An arginine on one strand of the target, a head-tail adaptor protein from Bacillaceae, offers a binder both a positive charge to pair with and a long side chain to lean on. Every structure and binding outcome here comes from computation, not measurement.

The target sequence: MMYLRQGKSSVEIGELRTKIDICVEGTEIDRKNGIQKTVYNSILTTRAKVIGESGKAFLGADRELHQVRKRVFLRKRRNLQLTEKHFIRLEDGYVYKIYSLNEYDVMFNELLLQRIEQ

Our starting minibinder, of 74 residues: SLFRRLLRRMKRLARRYPSPEIDNLLQDFELLLRSGSERDLRDRAREFRADVREARAALGDPDDADDADDEDDQ

Here is the predicted structure of the unmutated complex.
């Protein structure tokens, strides 16, 4: 069972080199006009393995996600359990929603990300 | 030896200024040391030093006289 992993080699800690921010949604007051705006505040900056995806490389069971943008591997952390309430900021400056969070192996989780801004 | 010095510096910072960022860096570096690749360690040591500097800056610690002795890499 565990050796049927999309036919790819395992992920190793040395491959986690791309800096990312794990963020939570918040609000701030815009100094110019006093209006609340949505912001995404980093709670941890860490390194991950980031792979660009296009098309239907990984779609889940319902195949509704035709615009998957990134596939990310992260080390599992006992003190930070990722959920759909977390967001990922990548080096391109964009914030991504986690639409799928899967256990990849004993050390790593796999995230499928979709850009929410621009 | 560079790796041992960096690890000791990170452990000292983690005790003095508890931070999820420093703890995360320490855990990742220790795992990398166990994986054993000397090339990976050499490449990642520079990244870890930069990451530590950023984490210290985020803690608002601009005056770090303890780190003035990092120049023994000649």

That arginine, target Arg75, faces the binder's second helix, while the third helix faces target Arg17, Lys19 and Arg47. Each step edits the best binder so far, the incumbent.

## Step 1: Position 27

Is Gln27 to Thr worth making? Probably not; binding is predicted to fall sharply. Gln27 hydrogen-bonds to target Arg75, whereas the variant cannot be placed reliably. Threonine, short and branched near the backbone, may suit this helical position poorly.

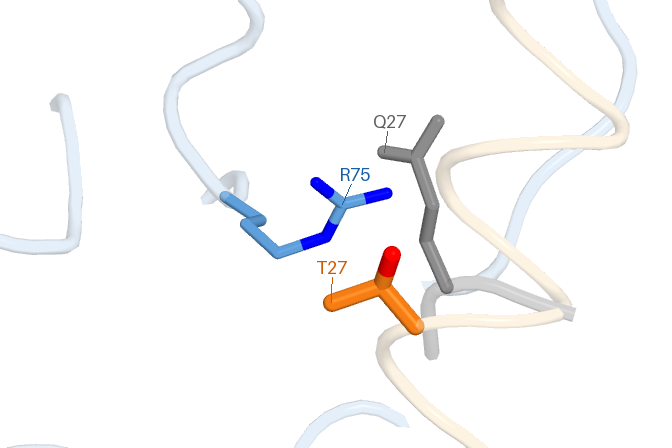
Gln27 to Thr, overlaid on the earlier pose near target Arg75, with the old side chain gray, the new orange and the target blue. Each close-up shows one of several predicted models, with close polar atoms joined by dashes; the description keeps to bonds found in a majority of the models.

## Step 2: Positions 28, 31, 40 and 51

Can you tell whether Asp28 to Glu, Leu31 to Val, Asp40 to Thr and Asp51 to Leu improve affinity? No, predicted affinity drops steeply. The edits disturb salt bridges from Asp28 to target Arg75 and Asp51 to target Arg47, along with Leu31's packing. No dependable pose emerges, and we cannot apportion blame.

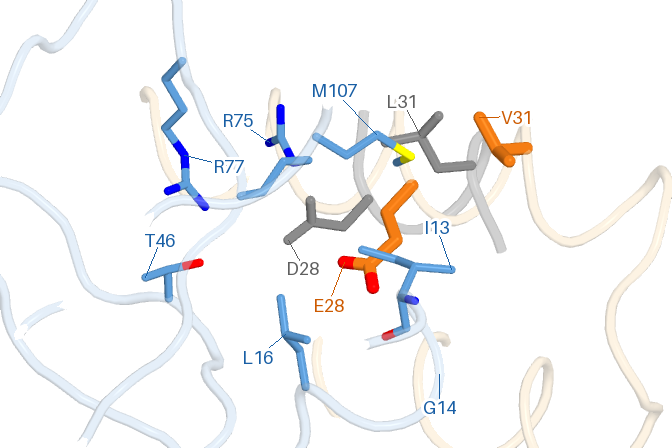
Asp28 to Glu and Leu31 to Val, overlaid on the earlier pose near target Ile13, Arg75 and Met107.

## Step 3: Positions 21 and 43

Are Glu21 to Asn and Asp43 to Glu predicted to improve on the incumbent? Yes, an improvement, and both carry forward. Asn21 keeps the hydrogen bond to target Thr45's backbone but sheds packing. Asp43 only grazes target Arg17, whereas the longer Glu43 lies against target Arg47 in a salt bridge.

Neighbors adjust: binder Glu47 trades target Arg17 for Lys19, binder Asp40 picks up that arginine, and binder Asp51 loses its bridge. Binder Arg44 gains a hydrogen bond to target Leu16's backbone. Neither edit earns sole credit.

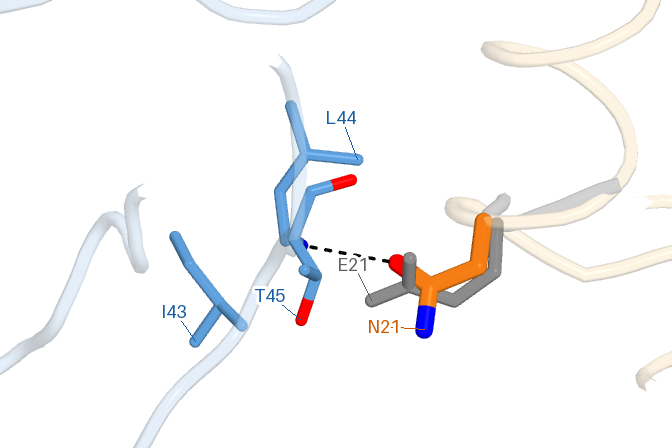
Glu21 to Asn beside target Ile43, Leu44 and Thr45.

## Step 4: Positions 31 and 39

With Leu31 to Asn and Arg39 to Tyr, does binding improve? No, modelled binding declines greatly. Leu31 nestles against target Ile13, Arg75 and Met107, and binder Arg39 sits near target Arg17. The variant has no trustworthy placement. Polar asparagine plausibly suits that greasy patch badly, though tyrosine may contribute.

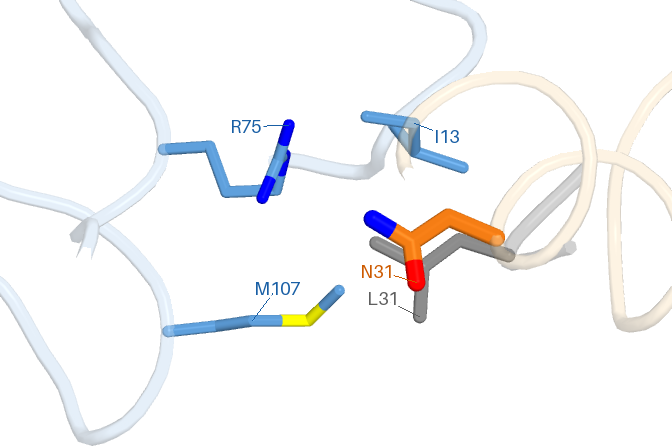
Leu31 to Asn, overlaid on the earlier pose near target Ile13, Arg75 and Met107.

## Step 5: Positions 24, 26, 27 and 47

Consider Asn24 to Asp, Leu26 to Ala, Gln27 to Glu and Glu47 to Asp: worth it? Probably, yes. A gain in binding is predicted, and all four join the incumbent.

Where the amides make hydrogen bonds, the acids make salt bridges: Asp24 with target Arg75 and Arg77, Glu27 with target Arg75. Binder Asp47 holds target Arg47 but releases Lys19, and binder position 26 has no lasting contact either way. Better charge matching is a likely explanation, although no edit is isolated.

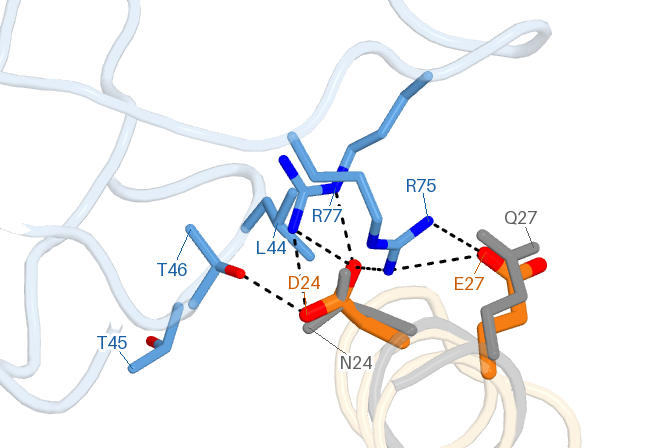
Asn24 to Asp and Gln27 to Glu beside target Thr46, Arg75 and Arg77.

## Step 6: Positions 24 and 44

Do Asp24 to Gly and Arg44 to Trp raise affinity? No, computed affinity drops heavily. Gly24 replaces aspartate's salt bridges and packing with just a backbone hydrogen bond to target Arg77. Trp44 rests against target Ile13, Leu16 and Arg47 but forfeits the hydrogen bond to Leu16. Added bulk apparently cannot repay the lost polar contacts, and glycine may loosen the helix.

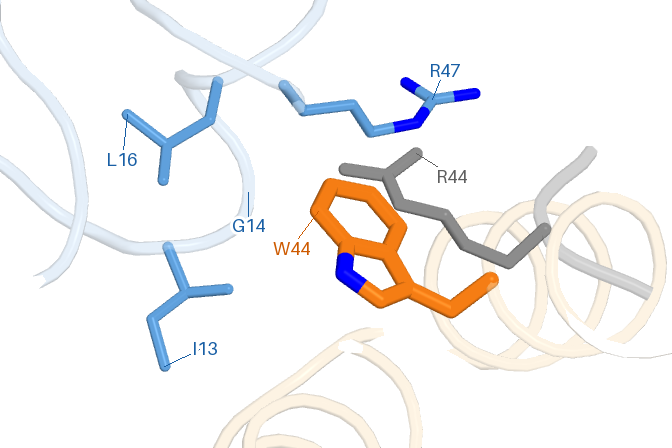
Arg44 to Trp beside target Ile13, Leu16 and Arg47.

## Step 7: Positions 20, 27, 31 and 32

Would Pro20 to Ala, Glu27 to Ser, Leu31 to His and Leu32 to Lys beat the incumbent? No, the prediction is a long way backward. Pro20 hardly meets the target, but Glu27 pairs with target Arg75 and both leucines cover target Ile13. The variant finds no convincing pose, perhaps because polar groups replace that cover.

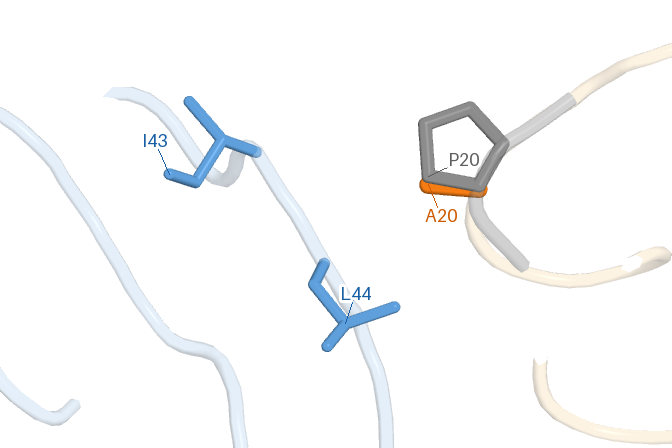
Pro20 to Ala, overlaid on the earlier pose near target Ile43 and Leu44.

## Step 8: Position 32

Compared with the incumbent, does Leu32 to Tyr bind better? Yes, predicted binding improves, and we keep it. Tyrosine preserves the packing against target Ile13 and adds a hydrogen bond to its backbone, which probably explains the gain. Meanwhile binder Glu43 replaces Asp40 in pairing with target Arg17, and binder Glu27 loses its salt bridge.

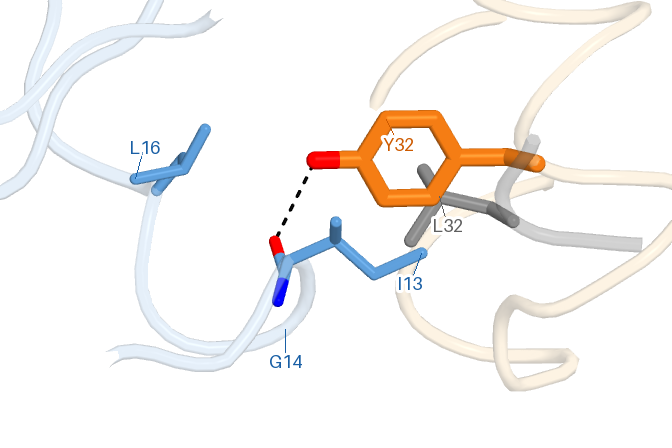
Leu32 to Tyr beside target Ile13, Gly14 and Leu16.

## Step 9: Position 55

Is Ala55 to Lys worthwhile? Probably not; binding is predicted to fall. Neither side chain steadily touches the target from this third-helix position, so the contacts leave the loss unexplained.

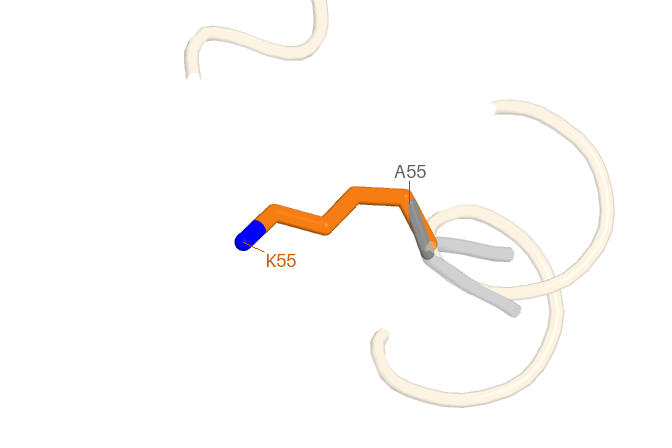
Ala55 to Lys, with no target residue close enough to draw.

## Step 10: Position 28

Who can say whether Asp28 to Phe improves affinity? It does not; predicted affinity plunges. Asp28 forms a salt bridge with target Arg75, and the variant cannot be docked with confidence. A bulky, uncharged ring seems a poor substitute for that small acid.

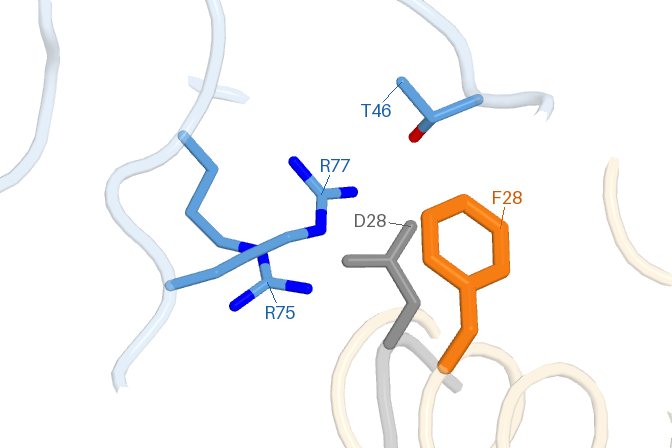
Asp28 to Phe, overlaid on the earlier pose near target Thr46, Arg75 and Arg77.

## Step 11: Positions 21, 39, 44 and 47

Should we expect improvement from Asn21 to His, Arg39 to Tyr, Arg44 to Met and Asp47 to Glu? No, a large setback is predicted. His21 and Glu47 preserve their predecessors' contacts. However, Met44 loses the hydrogen bond to target Leu16, Tyr39 merely brushes target Arg17, and binder Glu43 stops pairing with that arginine. These third-helix losses are the likelier cause.

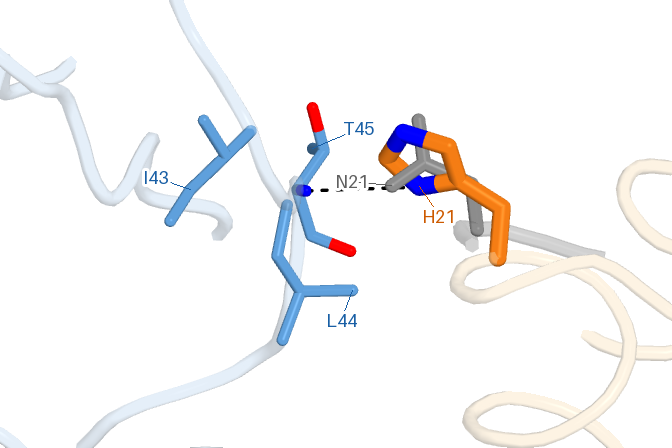
Asn21 to His beside target Ile43, Leu44 and Thr45.

## Step 12: Positions 32 and 69

Does binding improve with Tyr32 to Leu and Asp69 to Glu? No, computed binding declines sharply. Leu32 still touches target Ile13 but cannot hydrogen-bond to its backbone. Binder position 69, in a loop, has no steady contact before or after, so suspicion falls on losing tyrosine.

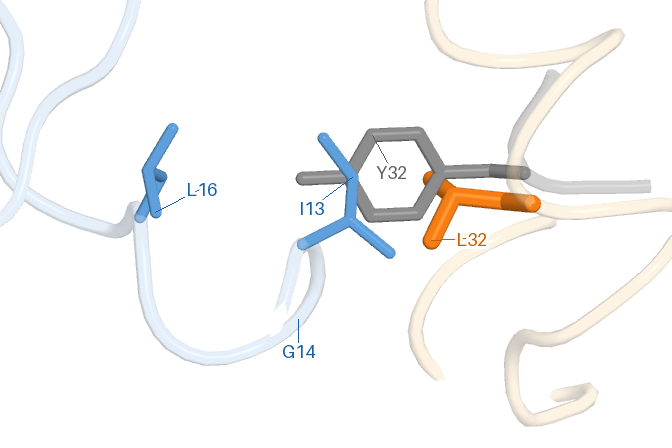
Tyr32 to Leu beside target Ile13, Gly14 and Leu16.

## Step 13: Positions 20, 28, 39 and 40

Take Pro20 to Gly, Asp28 to Ile, Arg39 to Leu and Asp40 to Asn: worth it? Probably not; binding is predicted to fall a long way. Pro20 and Asp40 only skim the target, whereas Asp28 pairs with target Arg75 and binder Arg39 leans on target Arg17. Without a reliable new pose, we can only suspect the missing Asp28 charge.

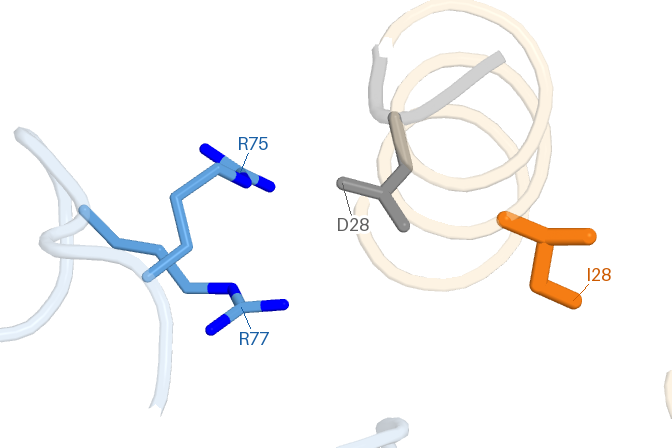
Asp28 to Ile, overlaid on the earlier pose near target Arg75 and Arg77.

## Step 14: Positions 21, 28, 39 and 43

Does affinity rise with Asn21 to Ser, Asp28 to Gln, Arg39 to Phe and Glu43 to Arg? No, modelled affinity drops severely. Ser21 retains the bond to target Thr45. Gln28 adds contacts but reduces the salt bridge with target Arg75 to a hydrogen bond. Phe39 and Arg43 disengage, and binder Tyr32 leaves target Ile13. Removing acids from such a basic site probably hurts.

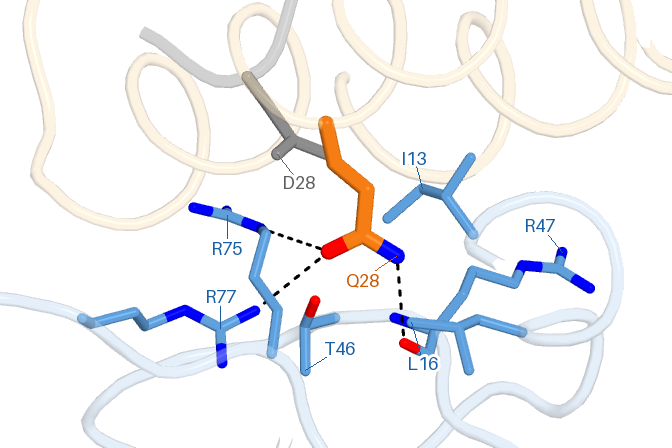
Asp28 to Gln beside target Ile13, Arg47 and Arg75.

## Step 15: Positions 32, 39, 43 and 44

Are Tyr32 to Phe, Arg39 to Lys, Glu43 to Asp and Arg44 to Ile an advance? No, a major retreat is predicted. The pose changes: Phe32 and Ile44 meet target Ile13, Lys39 pairs with target Glu12, and Asp43 bonds to target Gly14. These apparently cannot replace Glu43's salt bridges and the hydrogen bonds from Tyr32 and Arg44 to the target backbone.

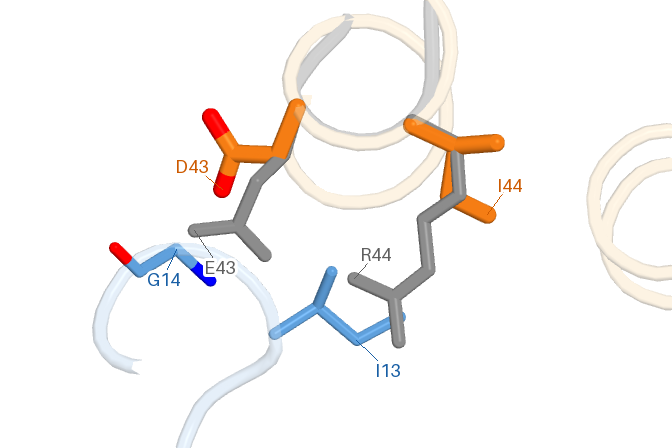
Glu43 to Asp and Arg44 to Ile near target Ile13 and Gly14, with the old binder overlaid on the new pose.

## Step 16: Positions 32 and 54

Against the incumbent, do Tyr32 to Leu and Glu54 to Ser improve binding? No, predicted binding declines. Leucine again keeps the packing but loses the hydrogen bond to target Ile13, the probable cost. Binder position 54 has no persistent contact in either form.

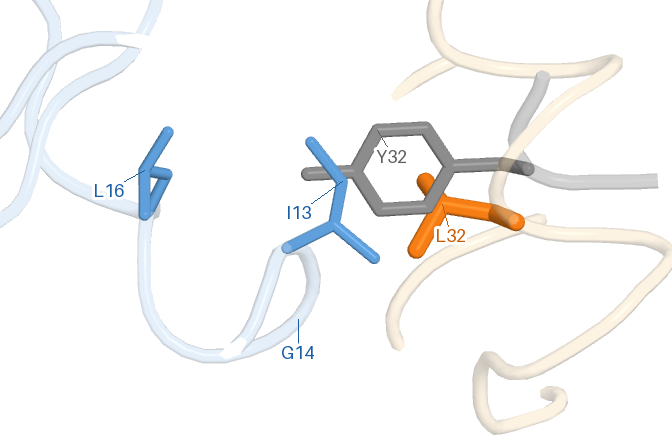
Tyr32 to Leu near target Ile13, Gly14 and Leu16.

## Step 17: Position 69

Is Asp69 to Glu alone worth having? Not for binding; little change is expected, and the incumbent stays. Neither loop residue steadily engages the target, which supports blaming Tyr32 to Leu in step 12.

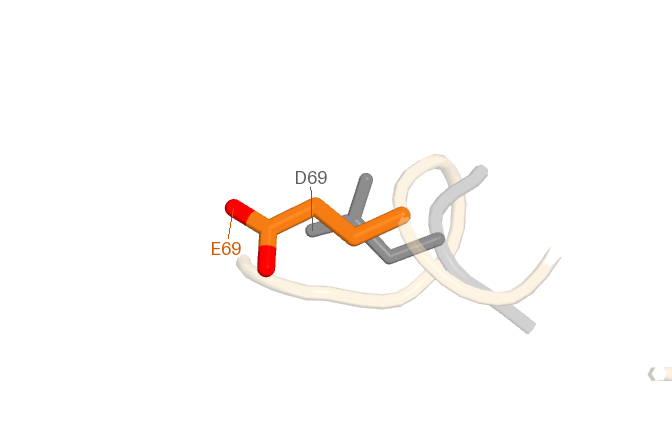
Asp69 to Glu, with no target residue close enough to draw.

## What does this target want?

The best design comes from step 8 and is predicted to bind far better than the start. It carries Asn21, Asp24, Ala26, Glu27, Tyr32, Glu43 and Asp47.

Its sequence: SLFRRLLRRMKRLARRYPSPNIDDLAEDFELYLRSGSERDLRERARDFRADVREARAALGDPDDADDADDEDDQ

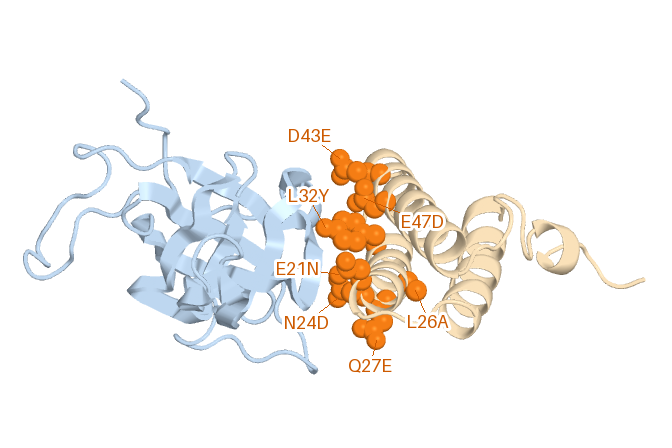
The final complex, with the target pale blue, the binder pale orange and side chains changed from the start as orange spheres.

The predictions favor acids facing the target's basic residues. On the binder's second helix, Asp24 and Asp28 pair with target Arg75, and Asp24 also reaches target Arg77. On the third, Glu43 and Asp47 share target Arg47 and extend to target Arg17 and Lys19, respectively.

They also favor a nonpolar Leu31 against target Arg75, and side chains that hydrogen-bond to the target backbone: binder Asn21, Tyr32 and Arg44 to target Thr45, Ile13 and Leu16, respectively. Tyr32 has the cleanest support, since most other preferences rest on grouped edits.

They disfavor threonine at binder position 27, uncharged residues at 28, glycine at 24, polar residues at 31 and lysine at 55. Be wary, too, of replacing binder Arg39 or Arg44 just because like charges sit nearby: every variant that does so, always alongside other edits, is predicted to bind far worse.